Biochemist: The target is a cupin type-2 domain-containing protein from the Terrabacteria group, possibly just one domain of it.

Target sequence: MILNSEAIKPFDFDGLSIRDFTATLNTSSSLAHIRVLPHTSHRRAWSKESDKYYYVISGQLQFVLDAVEYTLKAGDVCIVSQGHKFSYANTTETPVDLLLIHTPKFNIDAEIFDE

Starting nanobody: EVQLLESGGGLVQAGDSLRLSCAASGRPISRYNVGWFRQAPGKEREFVAAISWSGRRTYYADSVKGRFTISRDNAKNTVYLQMNSLKPEDTAIYYCAAVRMYSGSDYDDESEYDYWGQGTQVTVSS

Predicted complex (target, then binder):
Amino acid sequence: MILNSEAIKPFDFDGLSIRDFTATLNTSSSLAHIRVLPHTSHRRAWSKESDKYYYVISGQLQFVLDAVEYTLKAGDVCIVSQGHKFSYANTTETPVDLLLIHTPKFNIDAEIFDE
Amino acid sequence: EVQLLESGGGLVQAGDSLRLSCAASGRPISRYNVGWFRQAPGKEREFVAAISWSGRRTYYADSVKGRFTISRDNAKNTVYLQMNSLKPEDTAIYYCAAVRMYSGSDYDDESEYDYWGQGTQVTVSS
């Protein structure tokens, strides 16, 4: 199966632009592209069900994993194991592009966000 | 499934204020993006205001900017529309609508919303 990125409309998730390639598919894992605009953040969260693999396609991202801060650049990977708490922010003036994999497949009902 | 119930409509005079409530049941409103739409007699339903699931982003139709304020109170499982400086042209049935937090990108497009209340009438006399 081939998916054309132009056929997958991105949506806004609280300032993040997400193109979810597997949203309508019955796959064992999920694949999405995320664009993080300048000065945009993902609040602290964790998954009840899935490991998350964040690959930085381009740009520089501040990533907090288990209360420890990291600076990720293009080519870097952050693996957020199931149950581990994370957040991230683009503190730069250029967009950051991420590839995100969930295994097992992303389930929004299993995602817990800090208030 | 989330169920939505609007309240707070009524008959008021031009220049008055009203506060509409959208009470959610069945599921937490904190998991939903919420919008308000309105429909005047003989017109298409139109966008009024929207608030993201997190409350960090709000959107308004040009016709209501500066007069209406959307807000949410997740502890009360409720979204509000504060309507100030009401005009006769604000007369309509007001609908609350919701979509799950991980979908929908056009907050002003009614087709993006999956769950709808029954509506509450607002009538503004001159």

What is the site like?

Structural biologist: It spans strands, loops and a bit of helix, mixing hydrophobic Phe11, Phe13, Ile108 and Phe113 with charged Lys9, Asp12, Asp14 and Arg43. All structures and binding effects here are computed predictions, not laboratory measurements. Each variant is built on and compared with the reference, the best design so far.

Biochemist: Which way does Tyr59→Thr + Met101→Asp + Gly104→His shift affinity?

Structural biologist: Sharply downward, in the prediction. Binder Met101 lies against target Phe13, Ile108 and Phe113, while the other two positions only graze the site. The variant has no reliable pose. A charge in that oily patch is a plausible cause, though not an isolated one.

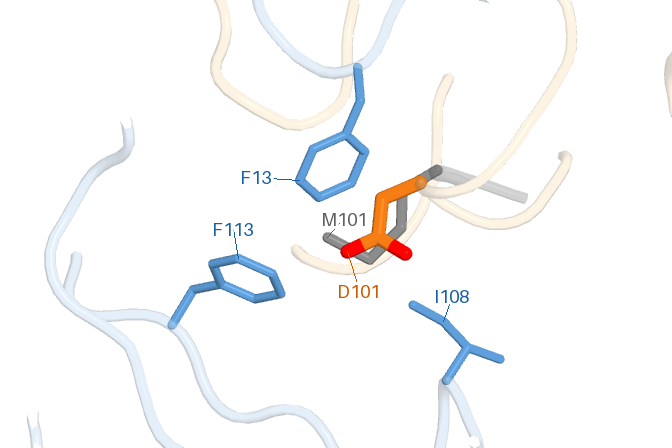
Met101→Asp by target Phe13, Ile108 and Phe113, with the old side chain gray, the new one orange and target residues blue. Dashes in these pictures mark polar contacts in a single prediction; the text counts only contacts that most of the models share.

Biochemist: Is Ser54→Ile + Tyr102→Trp + Ser105→Tyr harmful or helpful?

Structural biologist: Very harmful, as modelled. In the reference, binder Ser54 hydrogen-bonds to target Asp14, Tyr102 nestles among the target's hydrophobic residues, and Ser105 rests on target Phe11. All three grow, so crowding is possible, but no dependable complex emerges to show it.

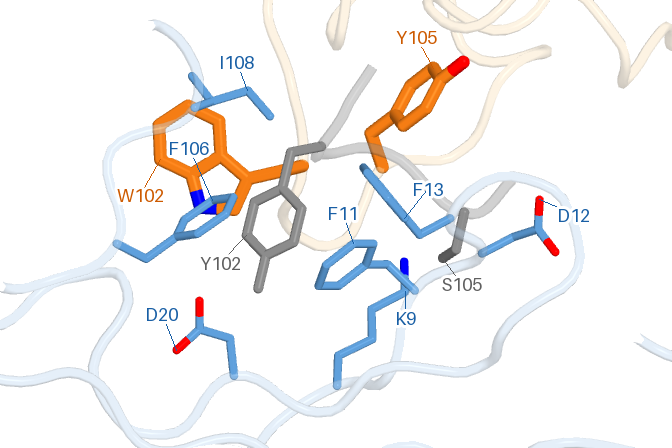
Tyr102→Trp + Ser105→Tyr near target Phe11, Phe13, Asp20 and Ile108.

Biochemist: Could Arg31→Leu + Met101→Val give a tighter hold?

Structural biologist: No, a far looser one is predicted, with no trustworthy placement. Leucine cannot reproduce the hydrogen bonds from binder Arg31 to the target backbone at Ile108 and Glu111, and valine may be too short for methionine's patch.

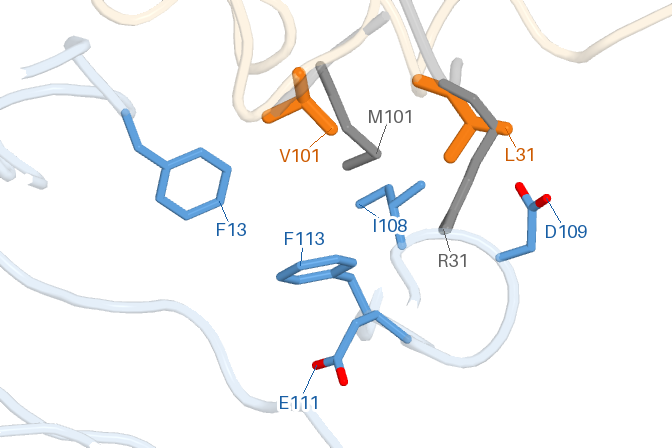
Arg31→Leu + Met101→Val near target Phe13, Ile108, Glu111 and Phe113.

Biochemist: Does Ser54→Val + Tyr59→Asp + Ser105→Arg bind less or more avidly than the reference?

Structural biologist: Less avidly, by prediction. Binder Val54 touches target Asp14 and Arg43 but lacks serine's hydrogen bond, and Asp59 makes no lasting contact. Binder Arg105 lies against target Phe11 and Lys9, whose positive charge may repel it.

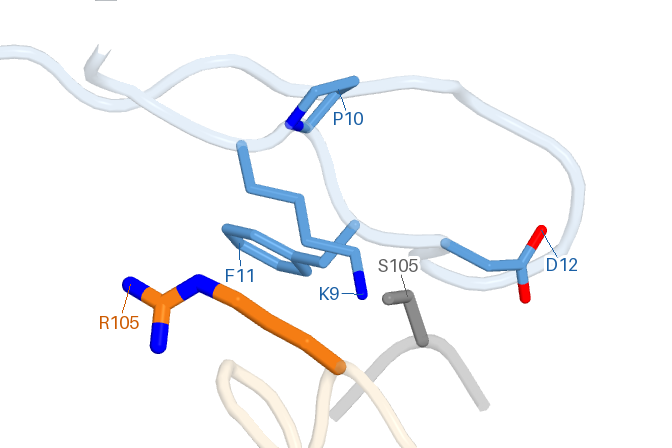
Ser105→Arg beside target Lys9 and Phe11.

Biochemist: Would you expect Ser52→Tyr + Arg56→Trp + Tyr107→His to help engagement?

Structural biologist: No, I expect it to hinder. Binder Tyr52 reaches target Asp12, but His107 has no stable partner. Binder Trp56 stays against target Arg43 while giving up arginine's salt bridge to Asp14.

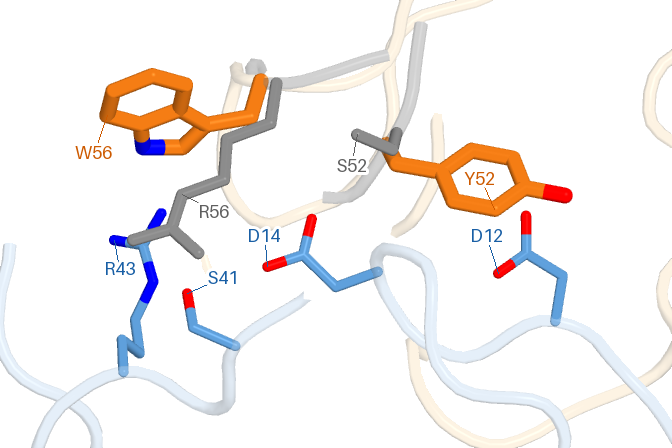
Ser52→Tyr + Arg56→Trp near target Asp12, Asp14 and Arg43.

Biochemist: Predict how Glu112→Asp shifts affinity.

Structural biologist: In neither direction; computed affinity is about the same. Neither acid contacts the target consistently here, and binder Ser105 slips off target Phe11 at no evident cost. The starting design remains the reference.

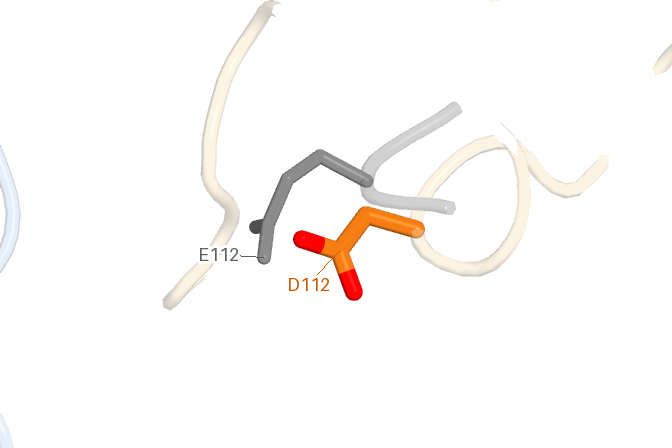
Glu112→Asp, with no target residue close enough to draw.

Biochemist: Is Arg56→Met + Gly104→Ile + Tyr107→Trp harmful or helpful?

Structural biologist: Helpful, the prediction says, and this becomes the reference. Target Asp12, previously only brushed, now pairs backbone to backbone with binder Ile104 and hydrogen-bonds to binder Trp107 and Tyr59. Binder Ser105 moves from target Phe11 to Lys9 and Pro10, while Tyr102 releases target Asp20. Binder Met56 gives up the salt bridge to target Asp14 but also removes a positive charge beside Arg43. The bonds around Asp12 may explain the gain, though no replacement can take sole credit.

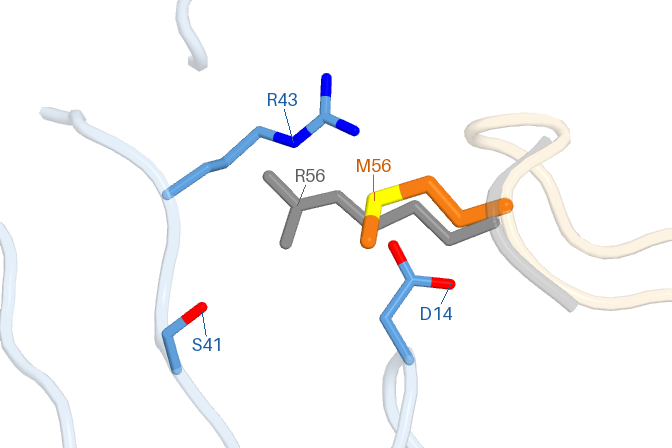
Arg56→Met near target Asp14, Ser41 and Arg43.

Biochemist: Could Ser105→Phe + Asp106→Gln tighten the hold?

Structural biologist: No, the modelled hold loosens. Binder Ser105 hydrogen-bonds to the backbone of target Pro10, and Asp106 forms a salt bridge with target Lys9; neither successor finds a steady partner. The bond from binder Tyr59 to target Asp12 also disappears.

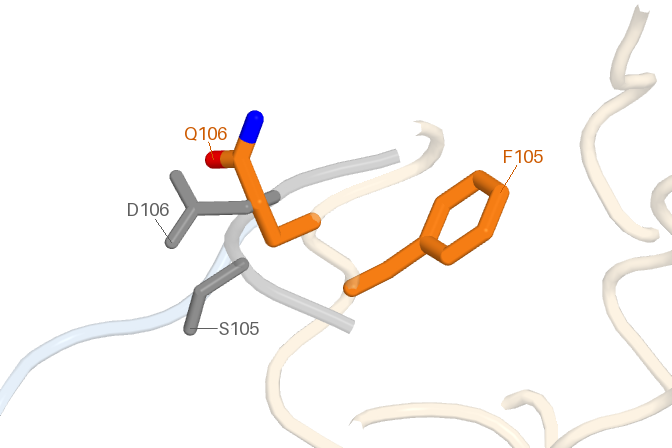
Ser105→Phe + Asp106→Gln, with the old binder laid onto the new pose.

Biochemist: Does Met56→Glu + Tyr102→Thr bind less or more avidly?

Structural biologist: More avidly, as computed, so both replacements carry forward. Where methionine hardly reached, binder Glu56 forms a salt bridge with target Arg43, despite lying near Asp14. Binder Thr102 still meets target Phe11, Phe13 and Ile108, suggesting that this position can do without a ring. Their separate contributions are unknown.

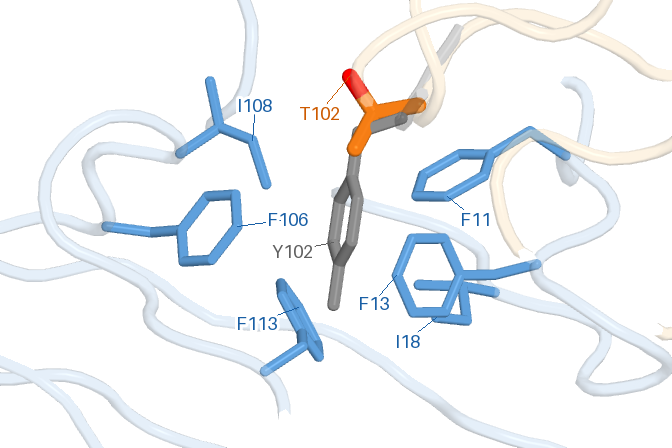
Tyr102→Thr among target Phe11, Phe13, Phe106 and Ile108.

Biochemist: Should Ser54→Tyr + Arg57→Tyr + Arg100→Ser help the binder engage?

Structural biologist: No, it is expected to hinder engagement. Binder Tyr54 bonds to target Arg43 and Glu115, but positions 54 and 57 both lose hydrogen bonds to target Asp14, perhaps a poor trade. Binder Ser100 loses only a glancing touch on target Ile108.

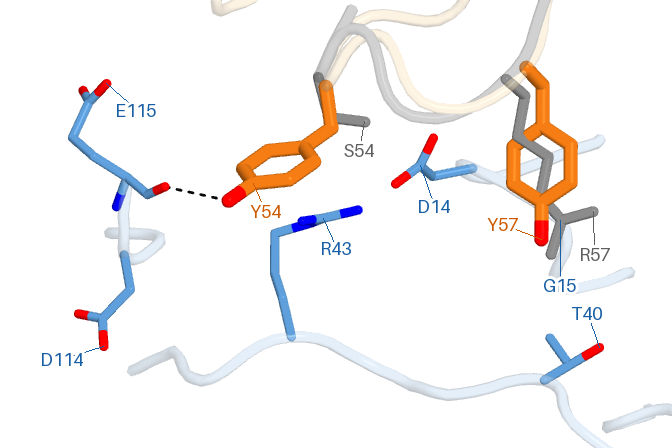
Ser54→Tyr + Arg57→Tyr near target Asp14, Gly15, Arg43 and Glu115.

Biochemist: In which direction does Ser54→Arg + Glu56→Gln move affinity?

Structural biologist: Downward; predicted affinity drops steeply. Binder Arg54 gains a salt bridge to target Glu115 but brings positive charge beside target Arg43, just as Gln56 reduces the salt bridge there to a hydrogen bond. Binder positions 52, 54 and 57 also stop hydrogen-bonding to target Asp14.

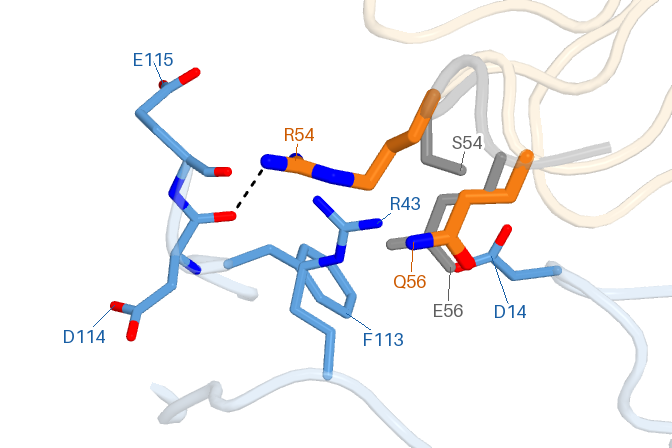
Ser54→Arg + Glu56→Gln near target Asp14, Arg43 and Glu115.

Biochemist: Does Glu56→Arg + Arg100→His + Ser105→Gly harm or help?

Structural biologist: It harms predicted binding. Binder Arg56 bonds to target Ser41 but cannot form a salt bridge with Arg43, and Gly105 abandons target Lys9 and Pro10. Binder His100 settles against target Ile108, apparently without compensating.

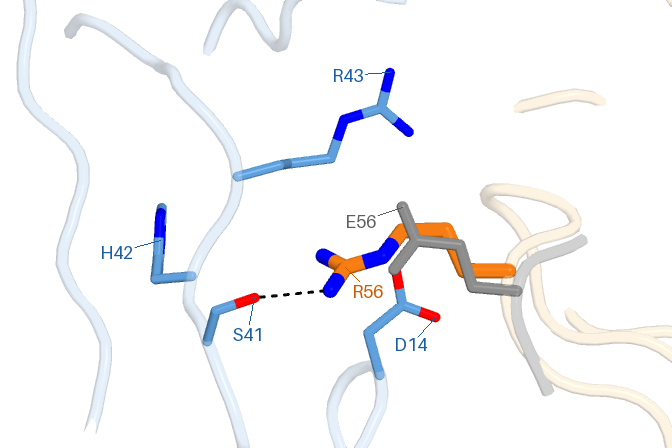
Glu56→Arg near target Asp14, Ser41 and Arg43.

Biochemist: Could Ser103→Trp give a tighter hold?

Structural biologist: No, a looser one is computed. Serine only skims target Phe11, whereas tryptophan reaches target Ala23, and binder Trp53 gains a hydrogen bond to target Asp14. These contacts do not explain the decline.

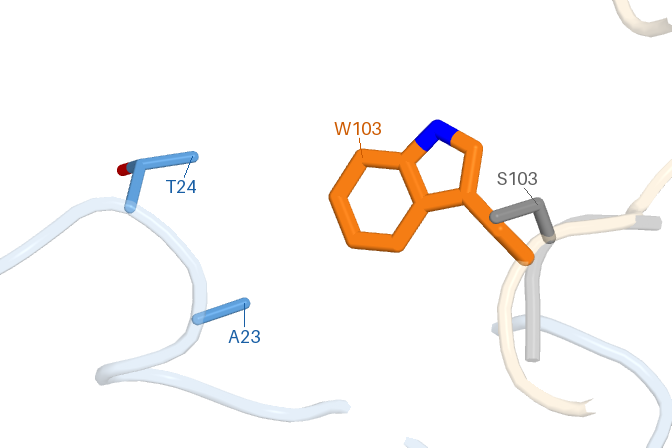
Ser103→Trp beside target Ala23 and Thr24.

Biochemist: Is the Arg57→Phe variant less or more avid?

Structural biologist: About equally avid in the prediction, so the reference keeps arginine. Phenylalanine preserves the packing against target Asp14 and Gly15 but loses the hydrogen bond to the Asp14 backbone. A new bond from binder Trp53 to that aspartate may offset this.

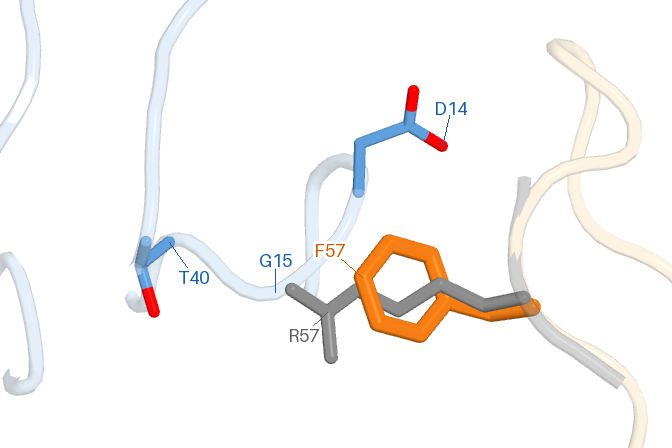
Arg57→Phe near target Asp14, Gly15 and Thr40.

Biochemist: Would you expect Arg31→Leu + Ser105→Gly to aid engagement?

Structural biologist: No, I expect it to hinder severely, and no credible pose emerges. Both replacements remove side chains that hydrogen-bond to the target backbone, at Glu111 and Pro10 respectively. Binder Leu31 again accompanies a collapse, but again not alone.

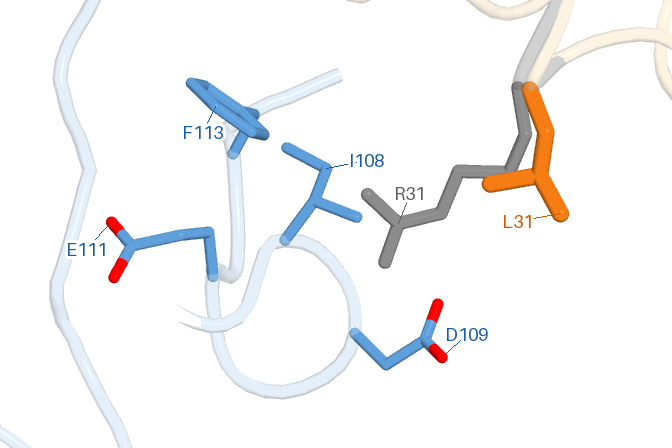
Arg31→Leu near target Ile108 and Glu111, with the variant laid onto the earlier pose.

Biochemist: Predict the direction for Ser54→Gly.

Structural biologist: Upward; predicted affinity rises greatly, making this the reference. Serine hydrogen-bonds to target Asp14, whereas glycine uses its backbone to bond to both Asp14 and Arg43. The backbone of binder Gly55 joins in on Asp14, and binder Ser52 and Trp53 add packing, although Arg57 lets go of that aspartate. Removing the side chain probably lets the loop turn more closely around it.

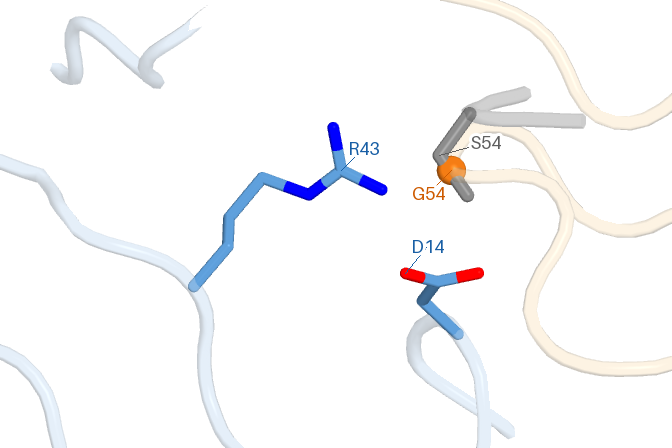
Ser54→Gly beside target Asp14 and Arg43.

Biochemist: Is Trp53→Val + Ile104→Tyr + Glu112→Gln harmful or helpful?

Structural biologist: Very harmful, as modelled, leaving the binder's placement uncertain. Valine probably cannot cover target Phe13, Asp14, Arg43 and Phe113 as tryptophan does. Tyrosine might disturb the backbone pairing with target Asp12, and glutamine cannot keep the salt bridge that binder Glu112 now makes with target Lys9.

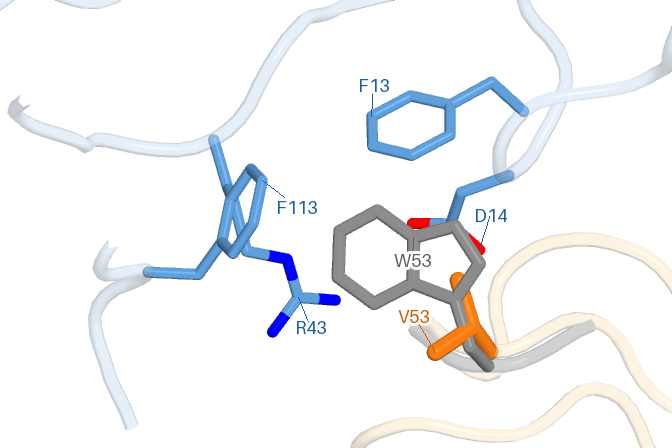
Trp53→Val near target Phe13, Asp14, Arg43 and Phe113, with the variant laid onto the earlier pose.

Biochemist: Could Gly54→Lys + Arg57→Asn strengthen the hold?

Structural biologist: No, the predicted hold is much looser, without a convincing pose. Lysine may disrupt glycine's backbone bonds and repel target Arg43. Asparagine may fall short of target Gly15 and Thr40, which binder Arg57 reaches.

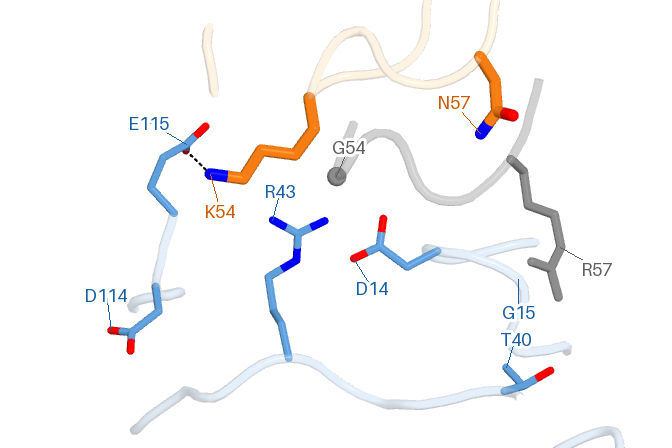
Gly54→Lys + Arg57→Asn near target Asp14, Gly15, Thr40 and Arg43.

Biochemist: Which design is best overall?

Structural biologist: The one carrying Ser54→Gly + Arg56→Glu + Tyr102→Thr + Gly104→Ile + Tyr107→Trp. It is predicted to bind far better than the start, with a confidently modelled interface.

Final sequence: EVQLLESGGGLVQAGDSLRLSCAASGRPISRYNVGWFRQAPGKEREFVAAISWGGERTYYADSVKGRFTISRDNAKNTVYLQMNSLKPEDTAIYYCAAVRMTSISDWDDESEYDYWGQGTQVTVSS

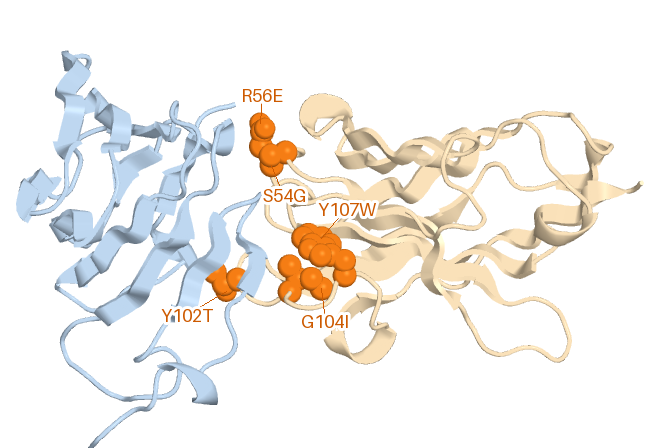
The final complex, with the target pale blue, the binder pale orange and side chains that differ from the start as orange spheres.

Biochemist: What does this target want from a binder?

Structural biologist: The predictions favor a hydrophobic core with polar anchors around it. Binder Trp53, Met101 and Thr102 supply a broad ring, a flexible nonpolar chain and a compact side chain, together covering target Phe11, Phe13, Phe106, Ile108 and Phe113.

At target Asp14, they favor backbone hydrogen bonds from binder positions 54 to 56, supported by Ser52. Glycine at 54 is the only gain traced to a single replacement. Glutamate is the preferred residue among those tried at 56, although its salt bridge to target Arg43 is absent from the final model.

Target Asp12 is met by the backbone of binder Ile104 and by aromatic hydrogen-bond donors, Tyr59 and Trp107. Binder Arg31 and Ser105 bond to the target backbone, and the binder's acids at 106 and 112 pair with target Lys9.

The predictions disfavor variants that put bulk or positive charge at binder position 54, put tryptophan at 103, or replace Arg31, Trp53, Met101 or Ser105. Except for position 103, those warnings come from combined replacements, so blame remains an inference. New contacts at the edge of the site seem a poor exchange for hydrogen bonds to target Asp12 and Asp14.